What a HEAT repeat protein from Actinoplanes asks of a nanobody

The target is a HEAT repeat domain-containing protein from Actinoplanes, and the sequence shown may be one domain of it.

Target sequence: MPTPELSATEAFDEALRADADGDEDRRWELVRHLQRHGGRAALDLAARVAGHAEPAHRGLAADVLSQLQELREEALTLLLTMARDETDPGVLSSIAVGFGHLGDERSVAPLIALHTHPDADVRHSVAFGLLGRPETAALDTLITLSADEDARVRDWATFGLARQTDADFPRLRDALLARLDDEDDDTRAEAVEGLALRGVDVGR

Starting nanobody, the binder: QVQLVESGGALVQPGGSLRLSCAASGFTDNILAMRWYRQAPGKEREWVAGMTNYKNTKSYEDSVKGRFTISRDDARNTVYLQMNSLKPEDTAVYYCNVKKPDNYWGQGTQVTVSS

The predicted pose of the binder on its target:
């Protein structure tokens, strides 16, 4: 059945099947449909599976909640609840991304709590989640993540320090300077851009 | 998936102008940054200009400031690079890059500045 004709329940069930089949494009198409058109039904479905035994169900719930803009408060409350007990790295990553999309200050502490997670996908999602946050603790966490062992984490954290804030203080500037010699091309480019924005010519 | 299509590269004389376009498809929202890079033969890829969703801030590499202007058409989900007062050292393949939620790259468009 074409996506625009699916009920919220049908879209949710088809998303689970698409996930099981490895069809990421179809799964995300259905997530976007639920976020745009599912309304309260999408929230209620996500709430019912937020504690489900299978990580795929919980991950789908987190992804649907991430951009339920008309129900933002309820979506955030449920994501915060899920974050307290969640252990699956894939689900934690979805929750962290959802926190980033919703942008509420209540999610900063849970995000910071995850920044040392052993799974790099989780740390990458934490860097995404902390983009644009004004809190000093969020910026300090991005400074830490900008030196992460994983290149994707360094790239996103450096992007956050470079271009997702106009903050400019010694530790932040030092973090950008340190990334000028990074082995990762994307991380170096973020650092160059961030220093250029702050009036530092690196000549590289 | 996001797809990036650059266009507008050409051969021009020194002092000439070109306008590069980068059209993004696959997503119409949540693009965090759009940038232009260039790579001359035998050189590393270098950042040229960028635009971020954070306060719509624009930034430029020093050698292009005052000559190049980045801009965005949200209705078409397209970013532009207006290049004026072109010099031979601007000769390169120009690449578009977007950050959403990972980095996506176009295939590049050739700009050649030669008399």

Every structure and every outcome described here is computed; none has been measured at the bench.

Round 1. Take K99 in the binder's CDR3, counting residues straight along the chain shown. The mutation is K99T, which trades a long, positively charged side chain for a short, neutral, polar one. Does the starting design, our first incumbent, gain or lose by it?

Result: predicted binding is reduced, and the incumbent stays. Neither version has a modelled pose firm enough to trust, so no contact can be read for either residue and the cause stays open.

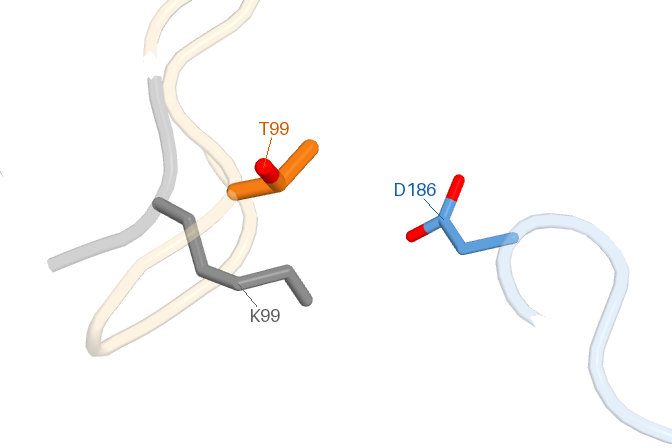
Close-up of K99T near target residue D186, with the old side chain in gray, the new one in orange and the target's residue in blue. In every panel, a dashed line is a polar contact in that particular model; the text goes by what most predictions agree on, which may be fewer bonds.

Round 2. Now three mutations arrive together: A33F in CDR1, with G50N and Y54Q in CDR2. One small residue becomes a large aromatic, glycine gains a polar side chain, and a tyrosine gives way to an amide. What does the set do?

Result: the set is predicted to be damaging, so the incumbent stays. Again there is no dependable pose before or after. The contacts explain nothing, and the blame can't be divided among the three.

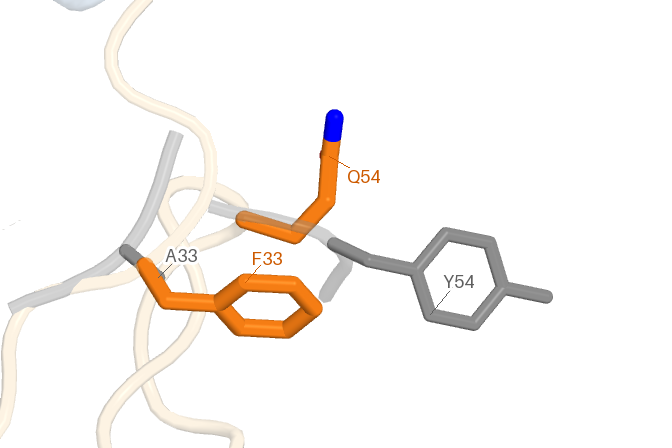
Close-up of Y54Q and A33F, with the old binder laid onto the new pose and no target residue near enough to be drawn.

Round 3. Consider another trio: Y54R and K55G in CDR2, and N103H in CDR3. Position 54 swaps an aromatic ring for a positive charge, position 55 gives up its charge and its side chain, and position 103 trades an amide for an imidazole. Better or worse?

Result: the modelled interface deteriorates, and the set is dropped. The binding pose remains uncertain on both sides of the comparison, so no single mutation can be held responsible.

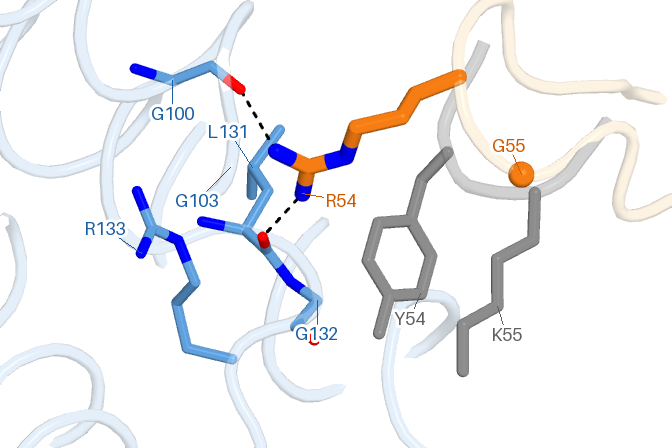
Close-up of Y54R and K55G near target residues G100, G103, L131, G132 and R133.

Round 4. What if N103 in CDR3 changes alone? N103D keeps nearly the same size but replaces a neutral amide with a negative charge.

Result: N103D is predicted to be damaging, and the incumbent stays. With no reliable placement of the binder, we can't say what the new charge would face.

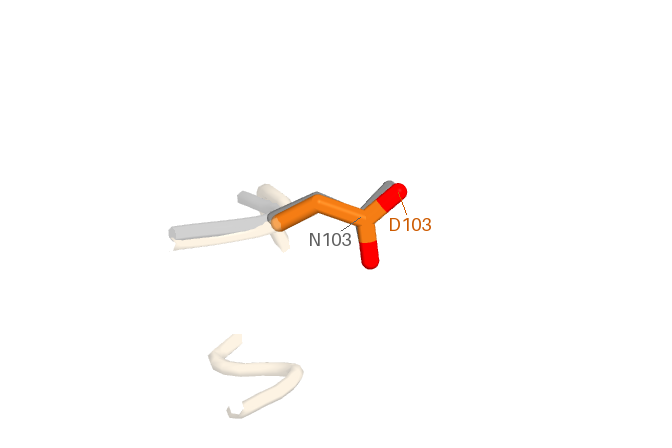
Close-up of N103D, with the old binder laid onto the new pose and no target residue near enough to be drawn.

Round 5. Y54R was part of a trio earlier. How does it fare by itself, with a positive charge replacing the CDR2 tyrosine and nothing else altered?

Result: predicted binding is reduced, so Y54 is kept. This tells us the mutation is unfavorable even without its earlier partners, but the model places neither version well enough to show why.

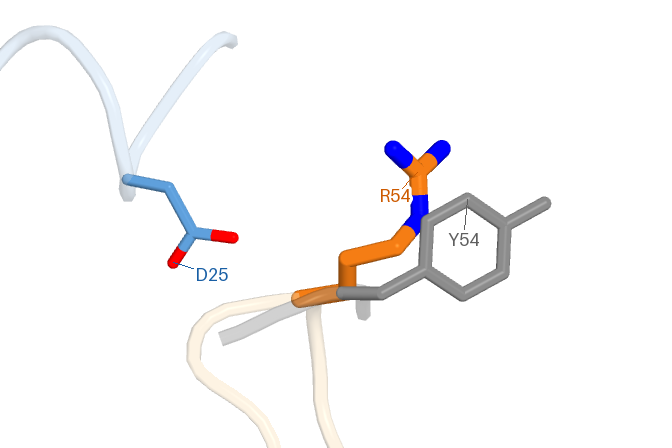
Close-up of Y54R near target residue D25.

Round 6. T52, also in CDR2, is small and polar. T52Q keeps the polarity and adds length. Does the extra reach help?

Result: the mutation is predicted to be damaging, and T52 stays in the incumbent. No trustworthy contacts exist for either residue, so the reason is unknown.

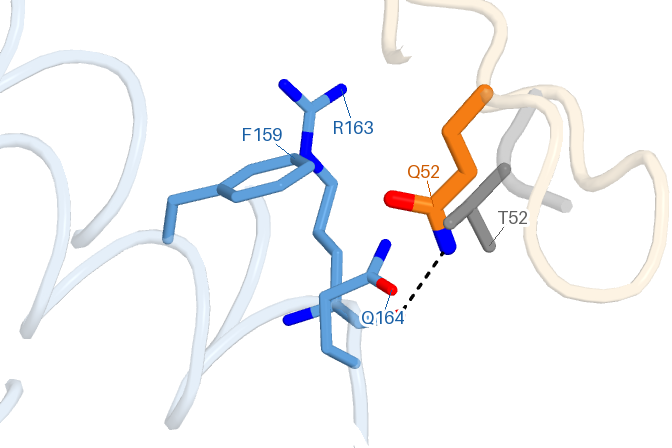
Close-up of T52Q near target residues F159, R163 and Q164.

Round 7. Move to P101 in CDR3. P101A removes proline's ring, which restrains the backbone, and leaves a small methyl side chain. What follows?

Result: P101A is predicted to be strongly advantageous, and it becomes the new incumbent. The model now settles on a confident pose, in which A101 only grazes the target's H124 and W156. Such slight contact hardly accounts for so large a gain; a more flexible loop may be part of it, but the contacts don't show that.

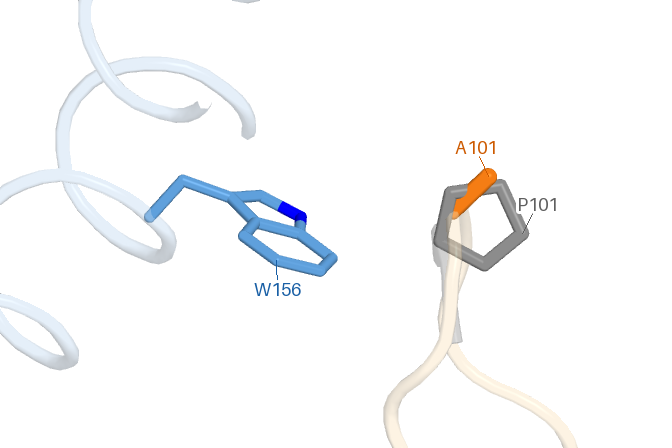
Close-up of P101A near target residue W156.

Round 8. With a pose in hand, look at R35 in CDR1. R35H exchanges a firmly charged side chain for one that is mostly neutral at ordinary pH. Can histidine do the job?

Result: predicted binding is greatly reduced, so R35 stays. In the incumbent, R35 forms salt bridges with the target's E190 and E193 and packs against A189, although it also sits near the like-charged R163. The histidine variant has no dependable pose. The likely reason is the loss of a lasting positive charge opposite those acids.

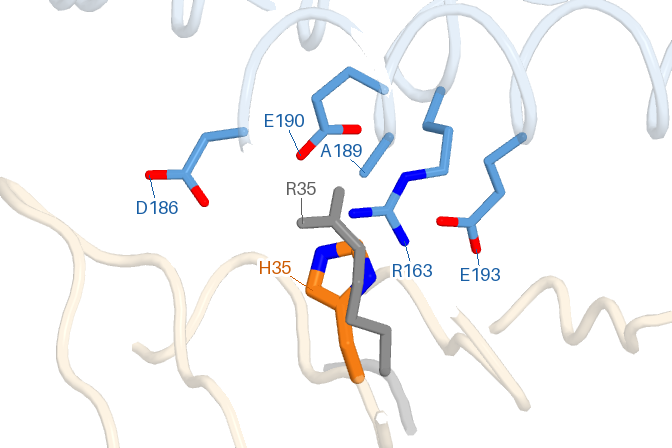
Close-up of R35H near target residues R163, D186, A189, E190 and E193.

Round 9. N53 in CDR2 is a small amide. N53F makes it a large, greasy ring. Would the target welcome that?

Result: the modelled interface deteriorates badly, and N53 is retained. The asparagine hydrogen-bonds to the target's Q164, in a loop; with phenylalanine, the confident pose is gone. A plausible reason is that phenylalanine's side chain cannot make that hydrogen bond.

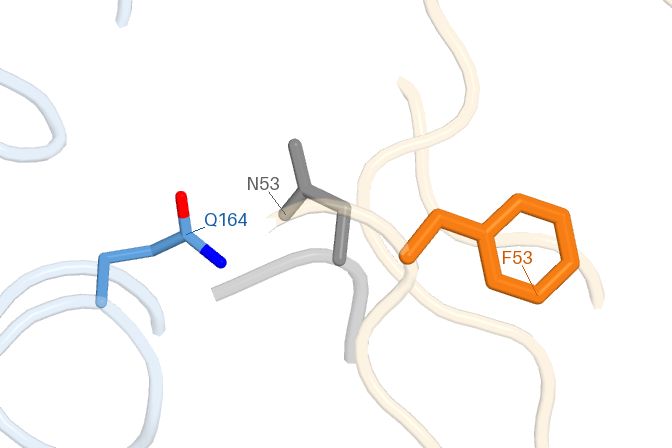
Close-up of N53F near target residue Q164, with the variant laid onto the earlier design's pose.

Round 10. Back to position 35, this time with R35N: shorter than arginine, still polar, but uncharged. Is polarity enough?

Result: R35N is predicted to be severely damaging, and the incumbent stands. The salt bridges to E190 and E193 and the packing on A189 have no confident replacement. As with histidine, the missing charge is the simplest inference.

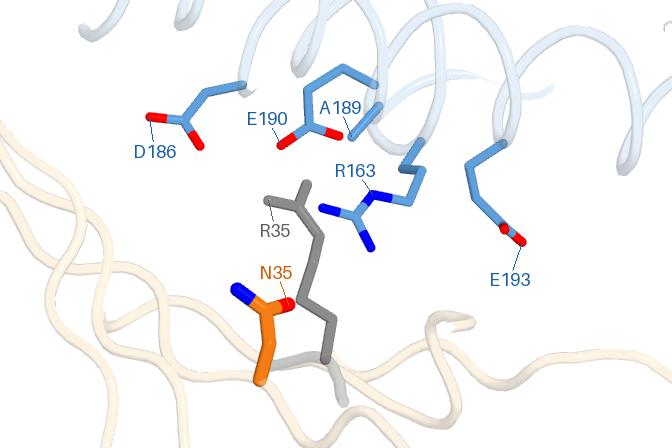
Close-up of R35N near target residues R163, D186, A189, E190 and E193.

Round 11. Three mutations again: R35Y in CDR1, Y54R in CDR2 and K99V in CDR3. Two positive charges disappear and one appears elsewhere. Does the exchange pay?

Result: predicted binding falls sharply, and all three are discarded. In the incumbent, R35 pairs with E190 and E193. Y54 packs on Q164, T165 and D166 and hydrogen-bonds to the backbone of D166. K99 forms salt bridges with D155 and E190 and packs on W156 and F159. None of this survives in a trustworthy pose. Losing positive charge opposite acids probably hurts, but the round can't apportion the damage.

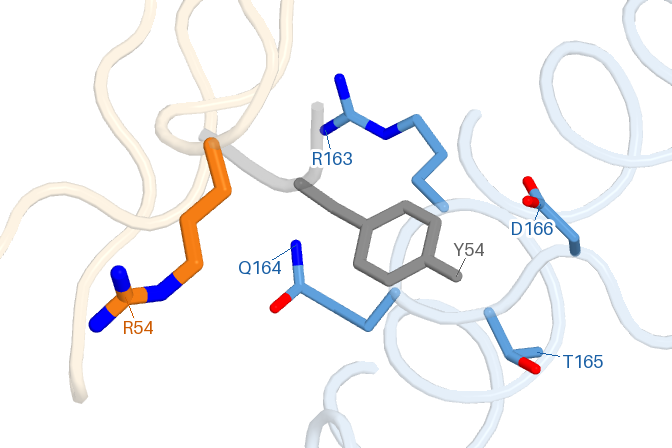
Close-up of Y54R near target residues R163, Q164, T165 and D166, with the variant laid onto the earlier design's pose.

Round 12. Return to position 101 in CDR3, now alanine. A101Y puts a large aromatic side chain with a hydroxyl where there was only a methyl. Is there room for it?

Result: the modelled interface improves greatly, and A101Y joins the incumbent. Where alanine made only glancing contact, Y101 packs on V97 and F128, and its backbone hydrogen-bonds to H124. Elsewhere, the binder's D29 loses a salt bridge with the target's R36. The tyrosine's larger nonpolar surface is a likely source of the gain.

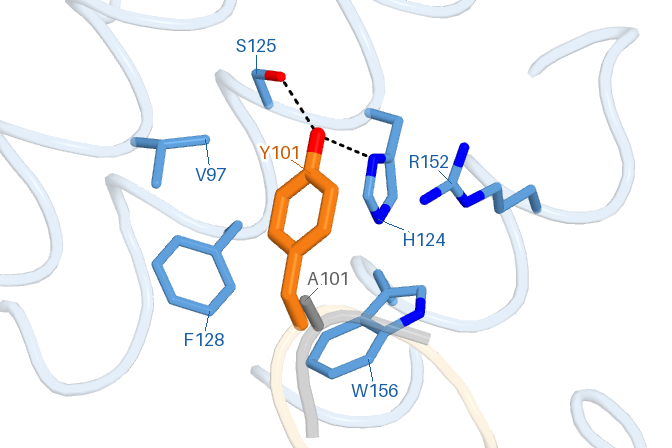
Close-up of A101Y near target residues V97, H124, S125, F128, R152 and W156.

Round 13. Y54F in CDR2 removes a single hydroxyl and keeps the ring. How much is that hydroxyl worth?

Result: Y54F is predicted to be advantageous, and it is carried forward. Y54 hydrogen-bonds to D166, through both its backbone and its side chain; F54 gives that up but still packs on R163, Q164, T165 and D166. Other contacts shift too: D29 pairs with R32, E44 pairs with R188 and R35 packs on A189, while T52 loses its contacts with R163 and N103 its hydrogen bond to D186. It seems the ring matters more here than the hydroxyl, though those shifts may contribute.

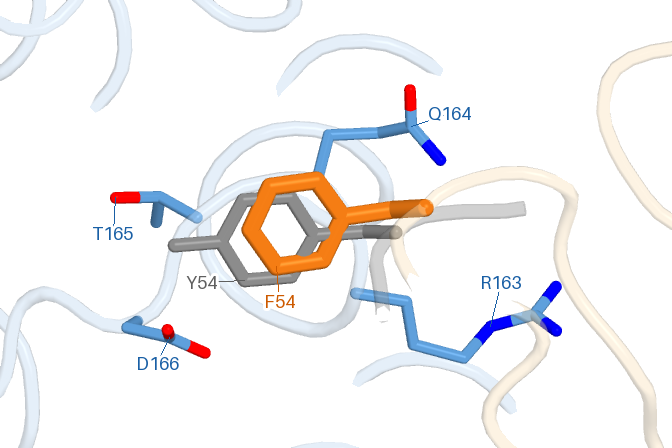
Close-up of Y54F near target residues R163, Q164, T165 and D166.

Round 14. Next come N53Q and F54L in CDR2 with K99T in CDR3. The amide grows longer, the ring becomes a branched aliphatic chain, and the lysine loses its charge. Can the interface absorb all three?

Result: the combination is predicted to be highly damaging, and the incumbent stays. It puts at risk N53's hydrogen bond to Q164, F54's packing on the loop around it, and K99's salt bridges with D155 and E190; the variant has no confident pose. Threonine cannot replace lysine's charge, but how much each mutation costs is unresolved.

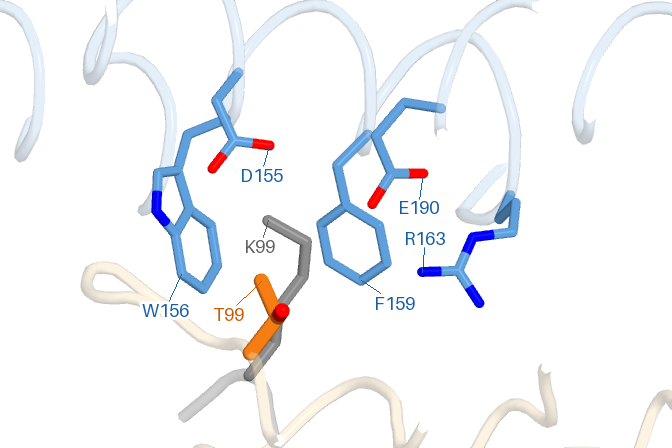
Close-up of K99T near target residues D155, W156, F159, R163 and E190, with the variant laid onto the earlier design's pose.

Round 15. N30 in CDR1 is a modest polar residue. N30W replaces it with the bulkiest side chain available. Does size win here?

Result: predicted binding drops steeply, so N30 remains. The asparagine hydrogen-bonds to Q67 and packs on H101; tryptophan keeps only the packing. F27 also loses contact with E29 and R32, and R35 with A189. The lost hydrogen bond is a reasonable explanation, perhaps along with disturbance from the added bulk.

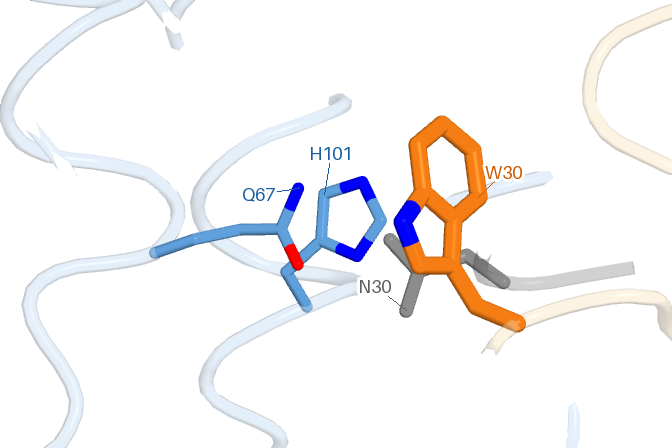
Close-up of N30W near target residues Q67 and H101.

Round 16. Consider F27R and D29Y in CDR1 together with S59G in CDR2. An aromatic becomes a positive charge, a negative charge becomes an aromatic, and a serine loses its side chain. What is the net effect?

Result: the trio is predicted to be advantageous and becomes the incumbent. F27 packed on D25, W28, E29 and R32; R27 instead forms a salt bridge with D25 and packs on W28. D29's salt bridge with R32 gives way to packing by Y29. G59 gives up serine's hydrogen bond to E193 and most of its packing, while T52 and T57 gain contacts with R163. R35 moves away from R163 but loses its packing on A189, and Y37 loses a hydrogen bond to D186. The new charge pairing at 27 may help, but no mutation here is isolated.

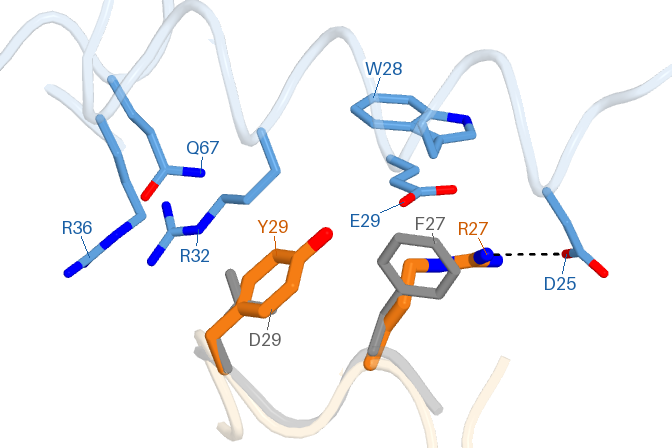
Close-up of F27R and D29Y near target residues D25, W28, E29, R32, R36 and Q67.

Round 17. The mutations are N30F in CDR1, F54G in CDR2 and D102G in CDR3. One position gains a ring, one loses a ring, and one loses a negative charge. Where does that leave the design?

Result: the modelled interface deteriorates severely, and the incumbent is unchanged. N30 had its hydrogen bond to Q67, F54 its packing on Q164, T165 and D166, and D102 a salt bridge with R152. The variant has no dependable pose. Glycine offers neither ring nor charge, which fits the loss, but the three effects can't be separated.

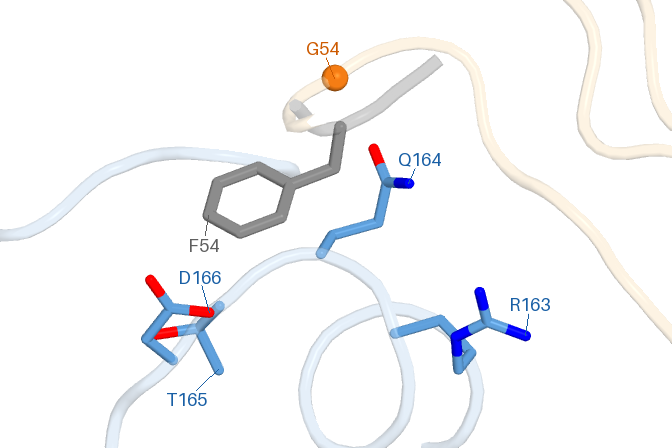
Close-up of F54G near target residues R163, Q164, T165 and D166, with the variant laid onto the earlier design's pose.

The best design overall is therefore the one from round 16. It differs from the start by F27R, D29Y, Y54F, S59G and P101Y, the last reached by way of alanine, and its predicted binding is greatly improved over the start.

Final nanobody: QVQLVESGGALVQPGGSLRLSCAASGRTYNILAMRWYRQAPGKEREWVAGMTNFKNTKGYEDSVKGRFTISRDDARNTVYLQMNSLKPEDTAVYYCNVKKYDNYWGQGTQVTVSS

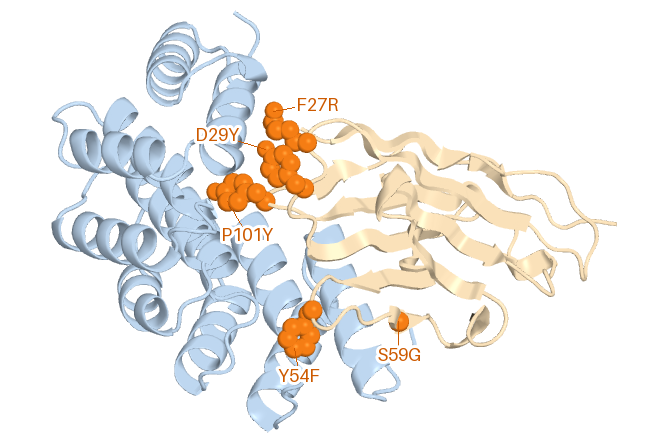
The whole final complex, with the target in pale blue, the binder in pale orange and the side chains that differ from the start as orange spheres.

So what does this target want from a binder? The predictions favor a large aromatic at 101, set among V97, H124 and F128; this is the clearest lesson, since proline, alanine and tyrosine were compared one step at a time. They favor arginine at 35, facing E190 and E193: histidine and asparagine each fail alone, and tyrosine fails in company. They favor asparagine at 30 and 53, near Q67 and Q164, where a bulky aromatic tried alone is costly.

At 54, phenylalanine is preferred to tyrosine against the loop from Q164 to D166. Leucine and glycine did poorly there, but only alongside other mutations. Lysine at 99 suits the acidic D155 and E190, and aspartate at 102 suits R152; the evidence is weaker, because once a pose existed their replacements were tested only in groups. Arginine at 27, tyrosine at 29 and glycine at 59 are supported as a set, not one by one.

What the predictions advise against is giving up positive charge opposite the target's acids, or putting bulk where a small amide already has a hydrogen-bonding partner.